Researcher: The target is serine O-acetyltransferase from Actinomycetota, possibly just one domain of it: MLDWLLEDYAGDFARLPRAIARFALDPEFRVISKVRHVNCLSGVRAKYASRRLRSGYPIIFAARAVAGRGFRLPHYIGVVIGDRVVMGDRCTIYQNVTLGQNRGGFPTLGNGVTVYAGSVVVGDIRIGDNAIIGANSVVTKDVPPNAIVAGAPARVIRYRDPNKDEELF

The starting design is a 73-residue minibinder: SKEEQEAWLQFFEIFMEMDDNGKLSEEQKKTLESIAEKLPEYKEEFDEFKELVEKGDFEEATKVFGKKLAEKN

This is the structural model for those sequences.
Amino acid sequence: MLDWLLEDYAGDFARLPRAIARFALDPEFRVISKVRHVNCLSGVRAKYASRRLRSGYPIIFAARAVAGRGFRLPHYIGVVIGDRVVMGDRCTIYQNVTLGQNRGGFPTLGNGVTVYAGSVVVGDIRIGDNAIIGANSVVTKDVPPNAIVAGAPARVIRYRDPNKDEELF
Amino acid sequence: SKEEQEAWLQFFEIFMEMDDNGKLSEEQKKTLESIAEKLPEYKEEFDEFKELVEKGDFEEATKVFGKKLAEKN
Repeated sequence: MLDWLLEDYAGDFARLPRAIARFALDPEFRVISKVRHVNCLSGVRAKYASRRLRSGYPIIFAARAVAGRGFRLPHYIGVVIGDRVVMGDRCTIYQNVTLGQNRGGFPTLGNGVTVYAGSVVVGDIRIGDNAIIGANSVVTKDVPPNAIVAGAPARVIRYRDPNKDEELF
Repeated sequence: SKEEQEAWLQFFEIFMEMDDNGKLSEEQKKTLESIAEKLPEYKEEFDEFKELVEKGDFEEATKVFGKKLAEKN
């Protein structure tokens, strides 16, 4: 039922009481847990859980949005993830990021995508695997795999080395 | 054990379904009592949690329970 809890957050914590204590005391862990809960539901239950999440925390994770395994919200404040947004595994979304609609379309993010703070990603576009969207960017066109994009409107500034971490912010 | 793991998962579901209003349904109250019986070393903590939730002190209930759970683990 809550297998993601045992799998995603059972790193050095082999025991469920530790995860529950973290849920009680760590608002970032609590929010990501609630996002996973919405993501595991469908229909009316997902809509209800999504509404309760946004009534308690300054984040919108829509009922039909999909986040893969290893999804991270380092700073959930001001994040908006729209109803048909699909994200692959290990995506990271920073504060004040909008993944949303443009002309009826919603973005699809690949695996390992990082969206830095303040960025807007909208429309029926694809963000390729391991792409990095630099802070305060406006992305309205497809982003190739491994690309680092920035700006408003965003453009590719370089391609990342898949064996290195990139810090743009 | 499996029974203890299931009890913790049931409790986590209660946490997930509680929101800012934090009221327990009658079914949730019965489930919480069952959880406390299955986890007797935490019965005092569960009883305190239930009492605080019944008084409407949901933020306090969560923080007190979380702190005591962390201290034991």

How does it sit?

Modeller: Every structure and outcome here is a computed prediction, not a measurement. The binder's first helix lays W8, L9, F11, F12 and F15 on a largely hydrophobic target patch that includes L2, L16, I20 and F23. Further along, binder M16 reaches target H37, and binder D19 forms a salt bridge with target R52. From the fourth helix, binder T62, K67 and L69 meet the target between P17 and L25.

Researcher: The first trial changes M to I at position 16 and K to I at position 63. What happens?

Modeller: Predicted affinity increases, and this becomes the baseline. Binder I16 keeps target F23 and H37 but gives up S33 and K34, while position 63 only grazes target L25 either way. Binder F12 trades target W4 for A19, and binder F65 gains target I20. The compact isoleucine may let the helix settle differently, but neither edit can take the credit alone.

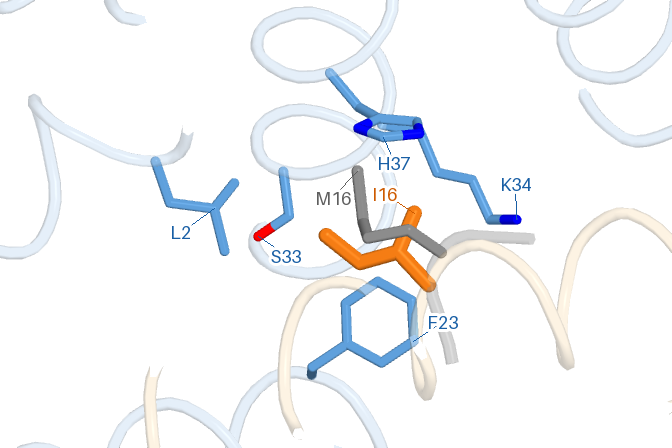
M to I at binder position 16 beside target L2, F23, S33, K34 and H37, with the old side chain gray, the new one orange and the target blue. Throughout, dashed lines are the polar contacts of just the one model drawn; the description keeps to bonds found in a majority of the models.

Researcher: What about L to Y at position 9 with L to W at position 69?

Modeller: That is expected to be a much weaker binder. Binder L9 lies against target L2, L6 and L16, and binder L69 against target P17 and I20. With both replaced, the model cannot place the binder reliably, so crowding by the larger rings is only a guess.

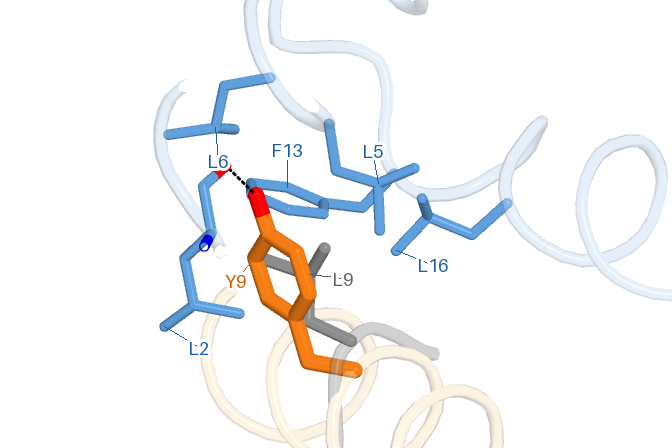
L to Y at binder position 9, with target L2, L5, L6, F13 and L16.

Researcher: And L to I at position 69, by itself?

Modeller: Predicted affinity decreases. Binder I69 still touches target P17 but loses I20. Isoleucine is as greasy as leucine, but it branches closer to the backbone, which may leave it poorly shaped to reach both.

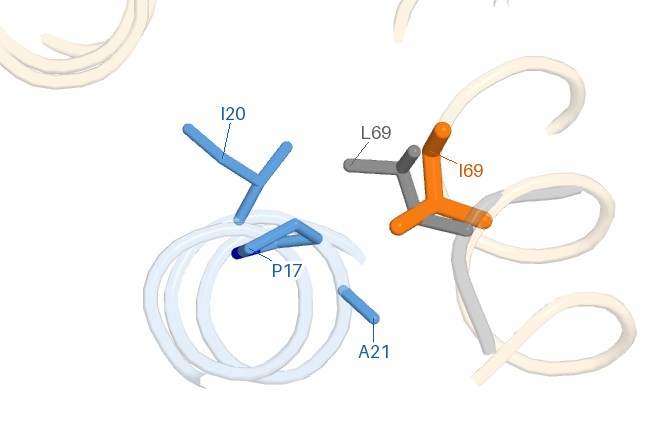
L to I at binder position 69, with target P17, I20 and A21.

Researcher: How does F to M at position 15 fare?

Modeller: It is more likely to bind, by the model, and becomes the baseline. Binder M15 touches the same target I20, F23 and A24 as the ring it replaces. The gains are nearby: binder F12 reaches target F29 and S33, and binder D19 hydrogen-bonds to target Y57, though binder E17 loses a salt bridge to target R45. A flexible chain perhaps fills this spot while letting its neighbours seat better.

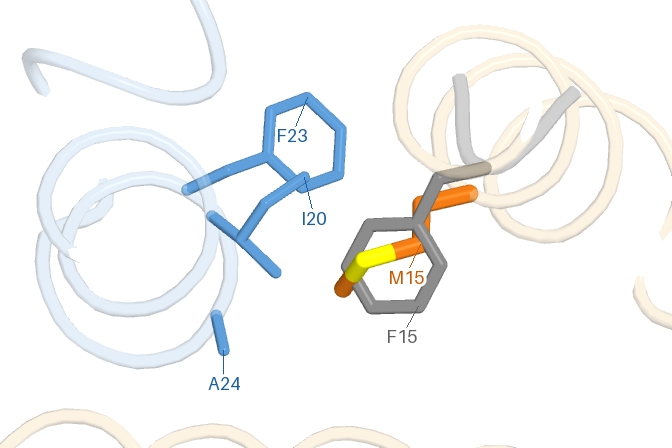
F to M at binder position 15, with target I20, F23 and A24.

Researcher: Take L to K at position 9 and N to M at position 73.

Modeller: The pair is expected to be a weaker binder. Binder K9 keeps target L6 but loses L16. Binder M73 rests against target P17 and R18, without the backbone hydrogen bond that N73 makes to R18. A charge among leucines could be costly, as could the lost bond.

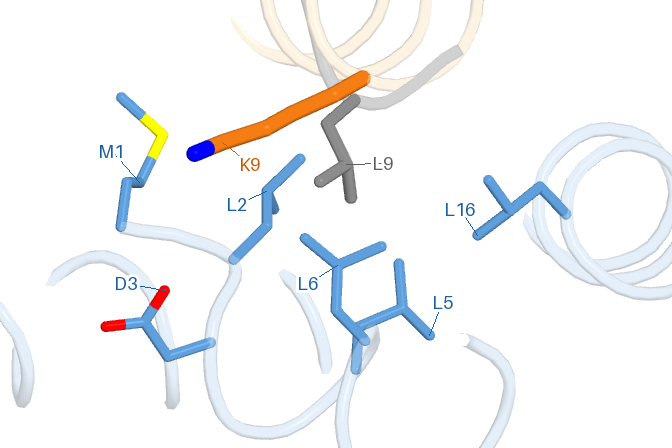
L to K at binder position 9, with target M1, L2, D3, L5, L6 and L16.

Researcher: What does M to V at position 15 do?

Modeller: Predicted affinity falls. Binder V15 retains only target F23, probably being too short to span I20 and A24 as well. The hydrogen bonds from binder D19 to target Y57 and from binder N73 to target R18 also disappear.

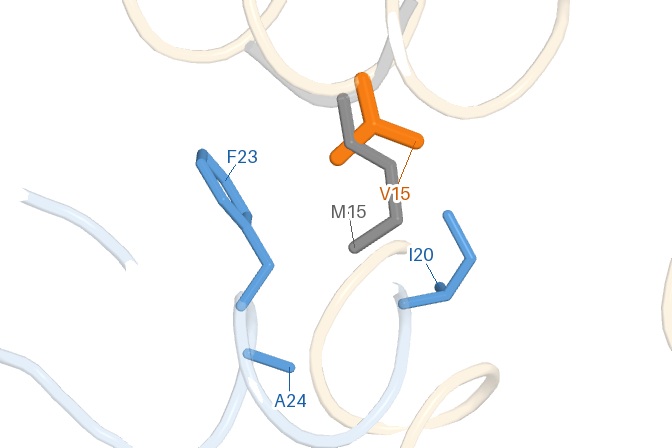
M to V at binder position 15, with target I20, F23 and A24.

Researcher: And V to I at position 64?

Modeller: Predicted affinity is essentially unchanged, so the baseline stays. Neither side chain makes lasting contact with the target, leaving the extra carbon little to contribute there.

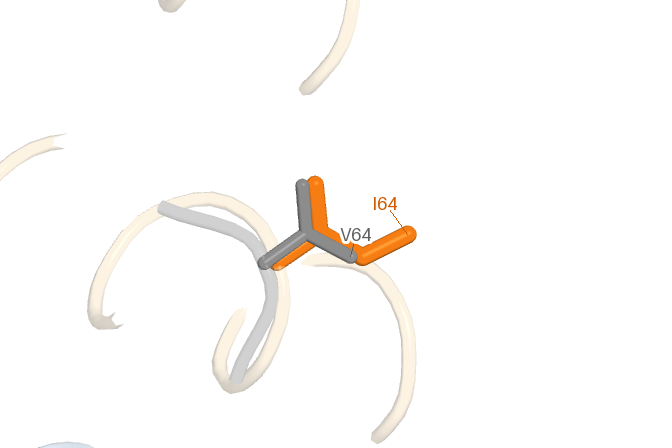
V to I at binder position 64, with no target residue near enough to draw.

Researcher: What comes of Q to M at position 5 with Y to F at position 42?

Modeller: The design is far less likely to bind, by the model. Binder M5 meets target L6, F13 and L16 just as Q5 does. Binder F42 loses the tyrosine's faint touch on target P17, and binder N73 loses its bond to target R18. These small differences don't explain so large a drop.

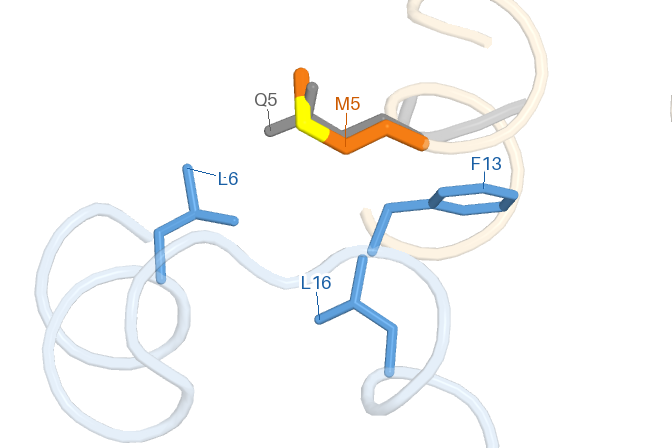
Q to M at binder position 5, with target L6, F13 and L16.

Researcher: Suppose M goes to W at position 15, and L to I at position 69.

Modeller: Predicted affinity decreases sharply. Binder W15 still covers target I20, F23 and A24, but binder F12 slips off target F29, and binder D19 no longer rests against target Y57. Binder I69 trades target I20 for A21. That edit is already unfavourable alone on the earlier baseline, and the bulky tryptophan may add to the damage by displacing its neighbours.

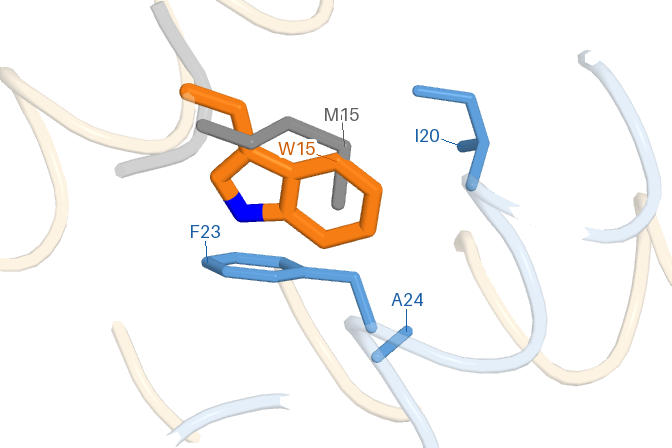
M to W at binder position 15, with target I20, F23 and A24.

Researcher: How about M to L at position 15 with I to M at position 16?

Modeller: This is expected to be a far weaker binder. Binder L15, like valine, holds only target F23. Binder M16 regains target S33, while binder F12 loses target A19, F29 and S33. The methionine may compete with F12 for room, or leucine may fit badly; this trial can't separate the two.

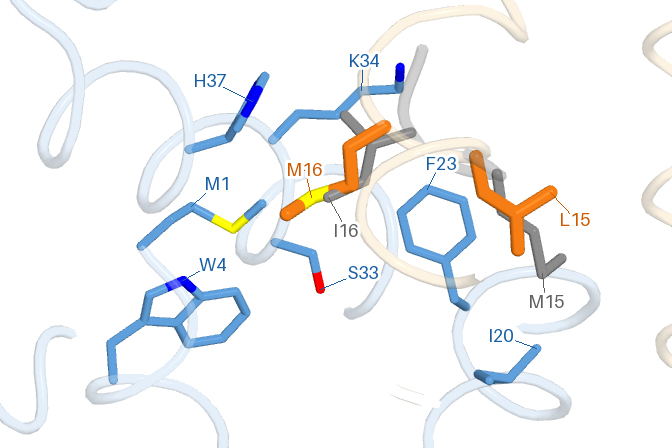
M to L at binder position 15 and I to M at 16, with target M1, W4, I20, F23, S33, K34 and H37.

Researcher: What follows from F to K at position 12 and D to Y at position 19?

Modeller: Predicted affinity drops steeply. Binder F12 nestles among target L2, W4, L5, A19, I20, F23, F29 and S33, whereas K12 touches only L5. Binder Y19 lies against target F23 and R30, giving up the aspartate's salt bridge to K34 and hydrogen bond to Y57. Both the hydrophobic anchor and the polar links go, and either loss could matter.

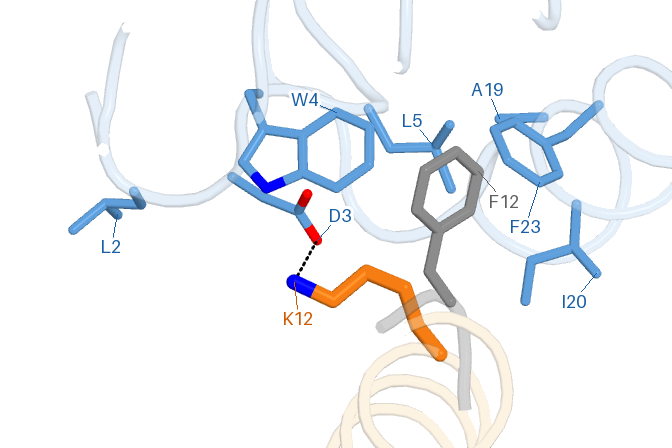
F to K at binder position 12, with target L2, D3, W4, L5, A19, I20 and F23.

Researcher: And D to W at position 19 alone?

Modeller: It is much less likely to bind, by the model. Binder W19 touches target F23, R30 and K34, but the salt bridge to K34 and the bond to Y57 are gone. With F12 still present, this suggests that a large ring cannot stand in for a small acid beside the target's lysine.

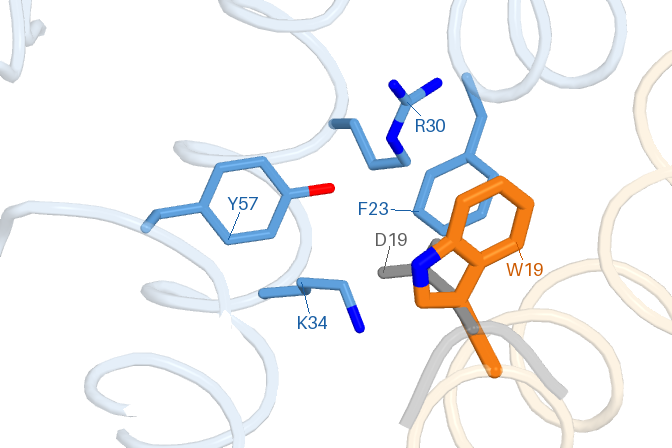
D to W at binder position 19, with target F23, R30, K34 and Y57.

Researcher: What about L to V at position 9 and I to K at position 63?

Modeller: Predicted affinity stays about level, and the baseline is retained. Binder V9 touches target L2 in place of L6 and L16, and position 63 remains on the fringe, near target L25. Unless the effects cancel, both edits are tolerated, which hints that I16 matters more than I63 in the first trial.

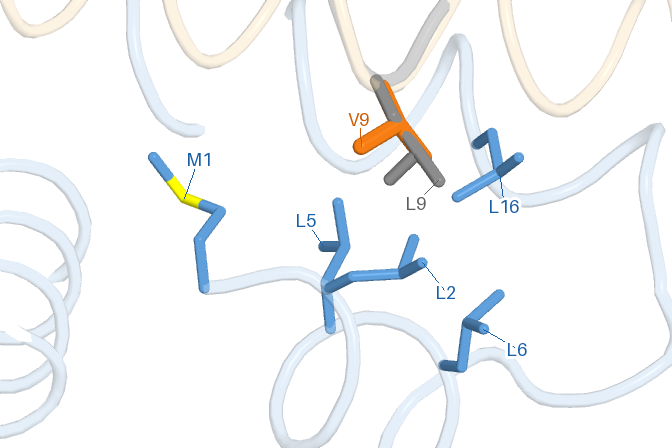
L to V at binder position 9, with target M1, L2, L5, L6 and L16.

Researcher: And L to E at position 9?

Modeller: That is expected to be a weaker binder. Binder E9 also swaps target L6 and L16 for L2, but this time binder F12 loses target A19, F29 and S33. Set beside valine, this suggests that a charge suits the leucine-rich patch poorly and unsettles the nearby anchor.

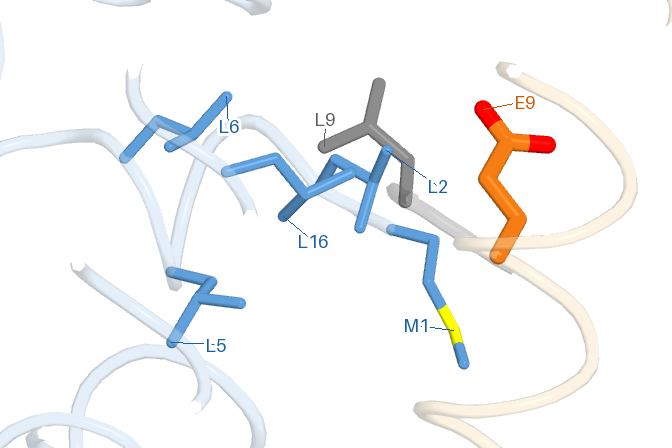
L to E at binder position 9, with target M1, L2, L5, L6 and L16.

Researcher: How does L to A at position 69 turn out?

Modeller: Predicted affinity decreases. Binder A69 only brushes target P17 and loses I20, presumably because a methyl group cannot bridge the gap.

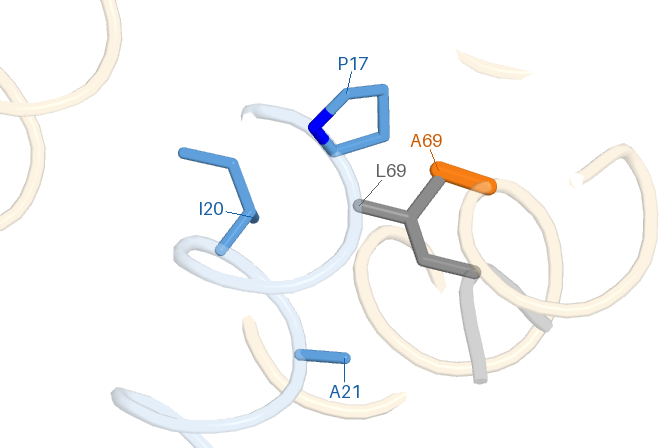
L to A at binder position 69, with target P17, I20 and A21.

Researcher: Consider L to Y at position 9 with G to F at position 66.

Modeller: The design is far less likely to bind, by the model. Binder Y9 keeps target L6 and L16 and adds L5. Binder G66 skims target A21, A24 and L25, whereas F66 meets only A21, and binder T62 and K67 lose target A24 and L25. The ring may prop the fourth helix away, though tyrosine could share the blame, since both designs carrying it fare badly.

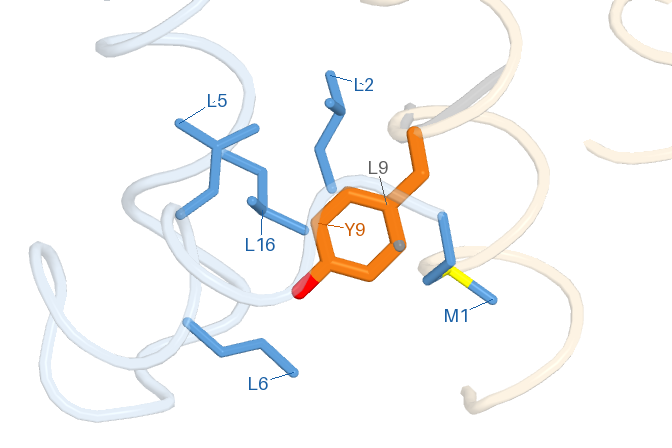
L to Y at binder position 9, with target M1, L2, L5, L6 and L16.

Researcher: What does L to M at position 69 do?

Modeller: It is expected to bind about as well, so L69 stays. Binder M69 keeps target P17 and I20 and adds A21. Isoleucine and alanine both miss I20, so reaching that residue seems to be what counts.

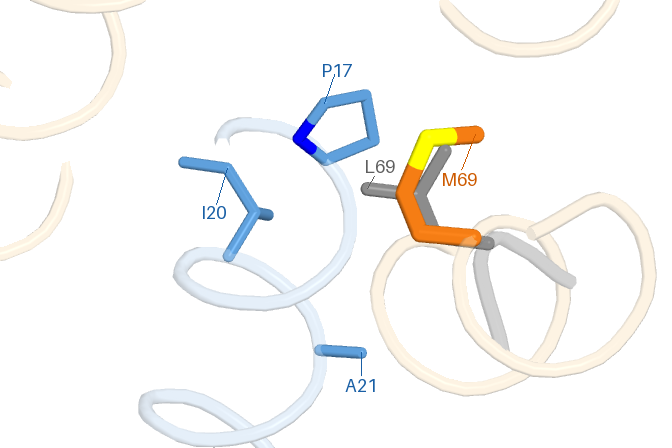
L to M at binder position 69, with target P17, I20 and A21.

Researcher: And I to T at position 16 with D to R at position 20?

Modeller: Predicted affinity decreases greatly. Binder T16 keeps target H37 and gains a backbone hydrogen bond to K34, but loses F23. Binder R20 holds no stable contact, whereas D20 forms a salt bridge with target K34 and a backbone hydrogen bond to R52. Binder D19 shifts from target K34 and Y57 to R52. Charge repulsion and lost hydrophobic contact are both plausible causes.

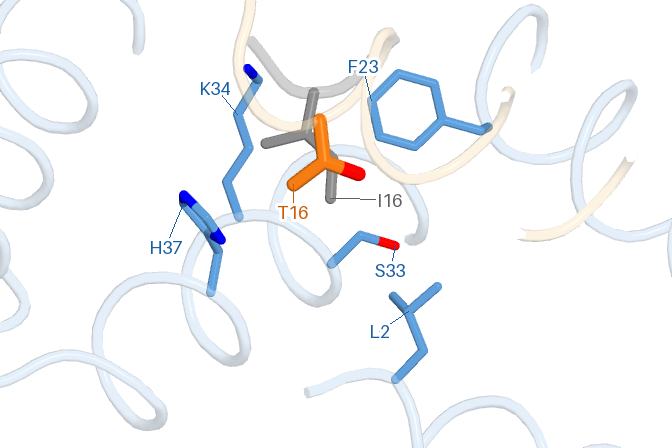
I to T at binder position 16, with target L2, F23, S33, K34 and H37.

Researcher: Which design is best overall?

Modeller: The baseline from the fourth trial, with F to M at position 15, M to I at position 16 and K to I at position 63. It is expected to be a much stronger binder than the start, and its interface is modelled with confidence.

Its sequence is: SKEEQEAWLQFFEIMIEMDDNGKLSEEQKKTLESIAEKLPEYKEEFDEFKELVEKGDFEEATIVFGKKLAEKN

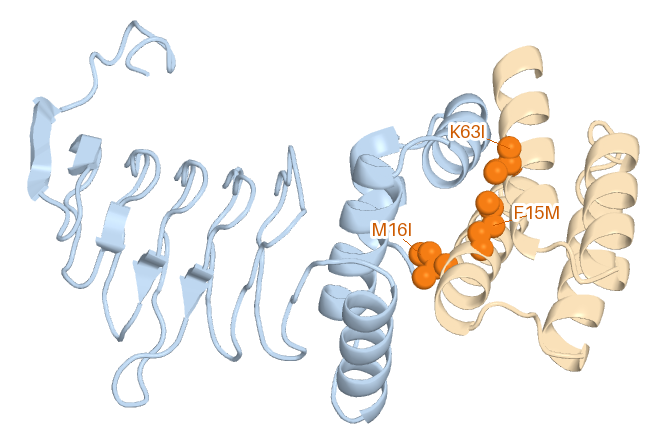
The whole final complex, with the target pale blue, the binder pale orange and the side chains that differ from the start as orange spheres.

Researcher: So what does this target want from a binder?

Modeller: The predictions favour a well-fitted hydrophobic face around target I20 and F23, with binder F12 at its centre and W8 and F11 alongside. On the binder, they favour flexible methionine at 15, probably isoleucine at 16, leucine or perhaps valine at 9, and leucine or methionine at 69 to reach target I20. At the basic edge, they favour binder D19 and D20 facing target K34, Y57 and R52.

They argue against a charge at binder position 9, short side chains at 15 or 69, isoleucine at 69 and a large ring at 19. Lysine at 12, leucine or tryptophan at 15, arginine at 20 and aromatics at 9, 66 or 69 also look risky, although those appear only in paired edits.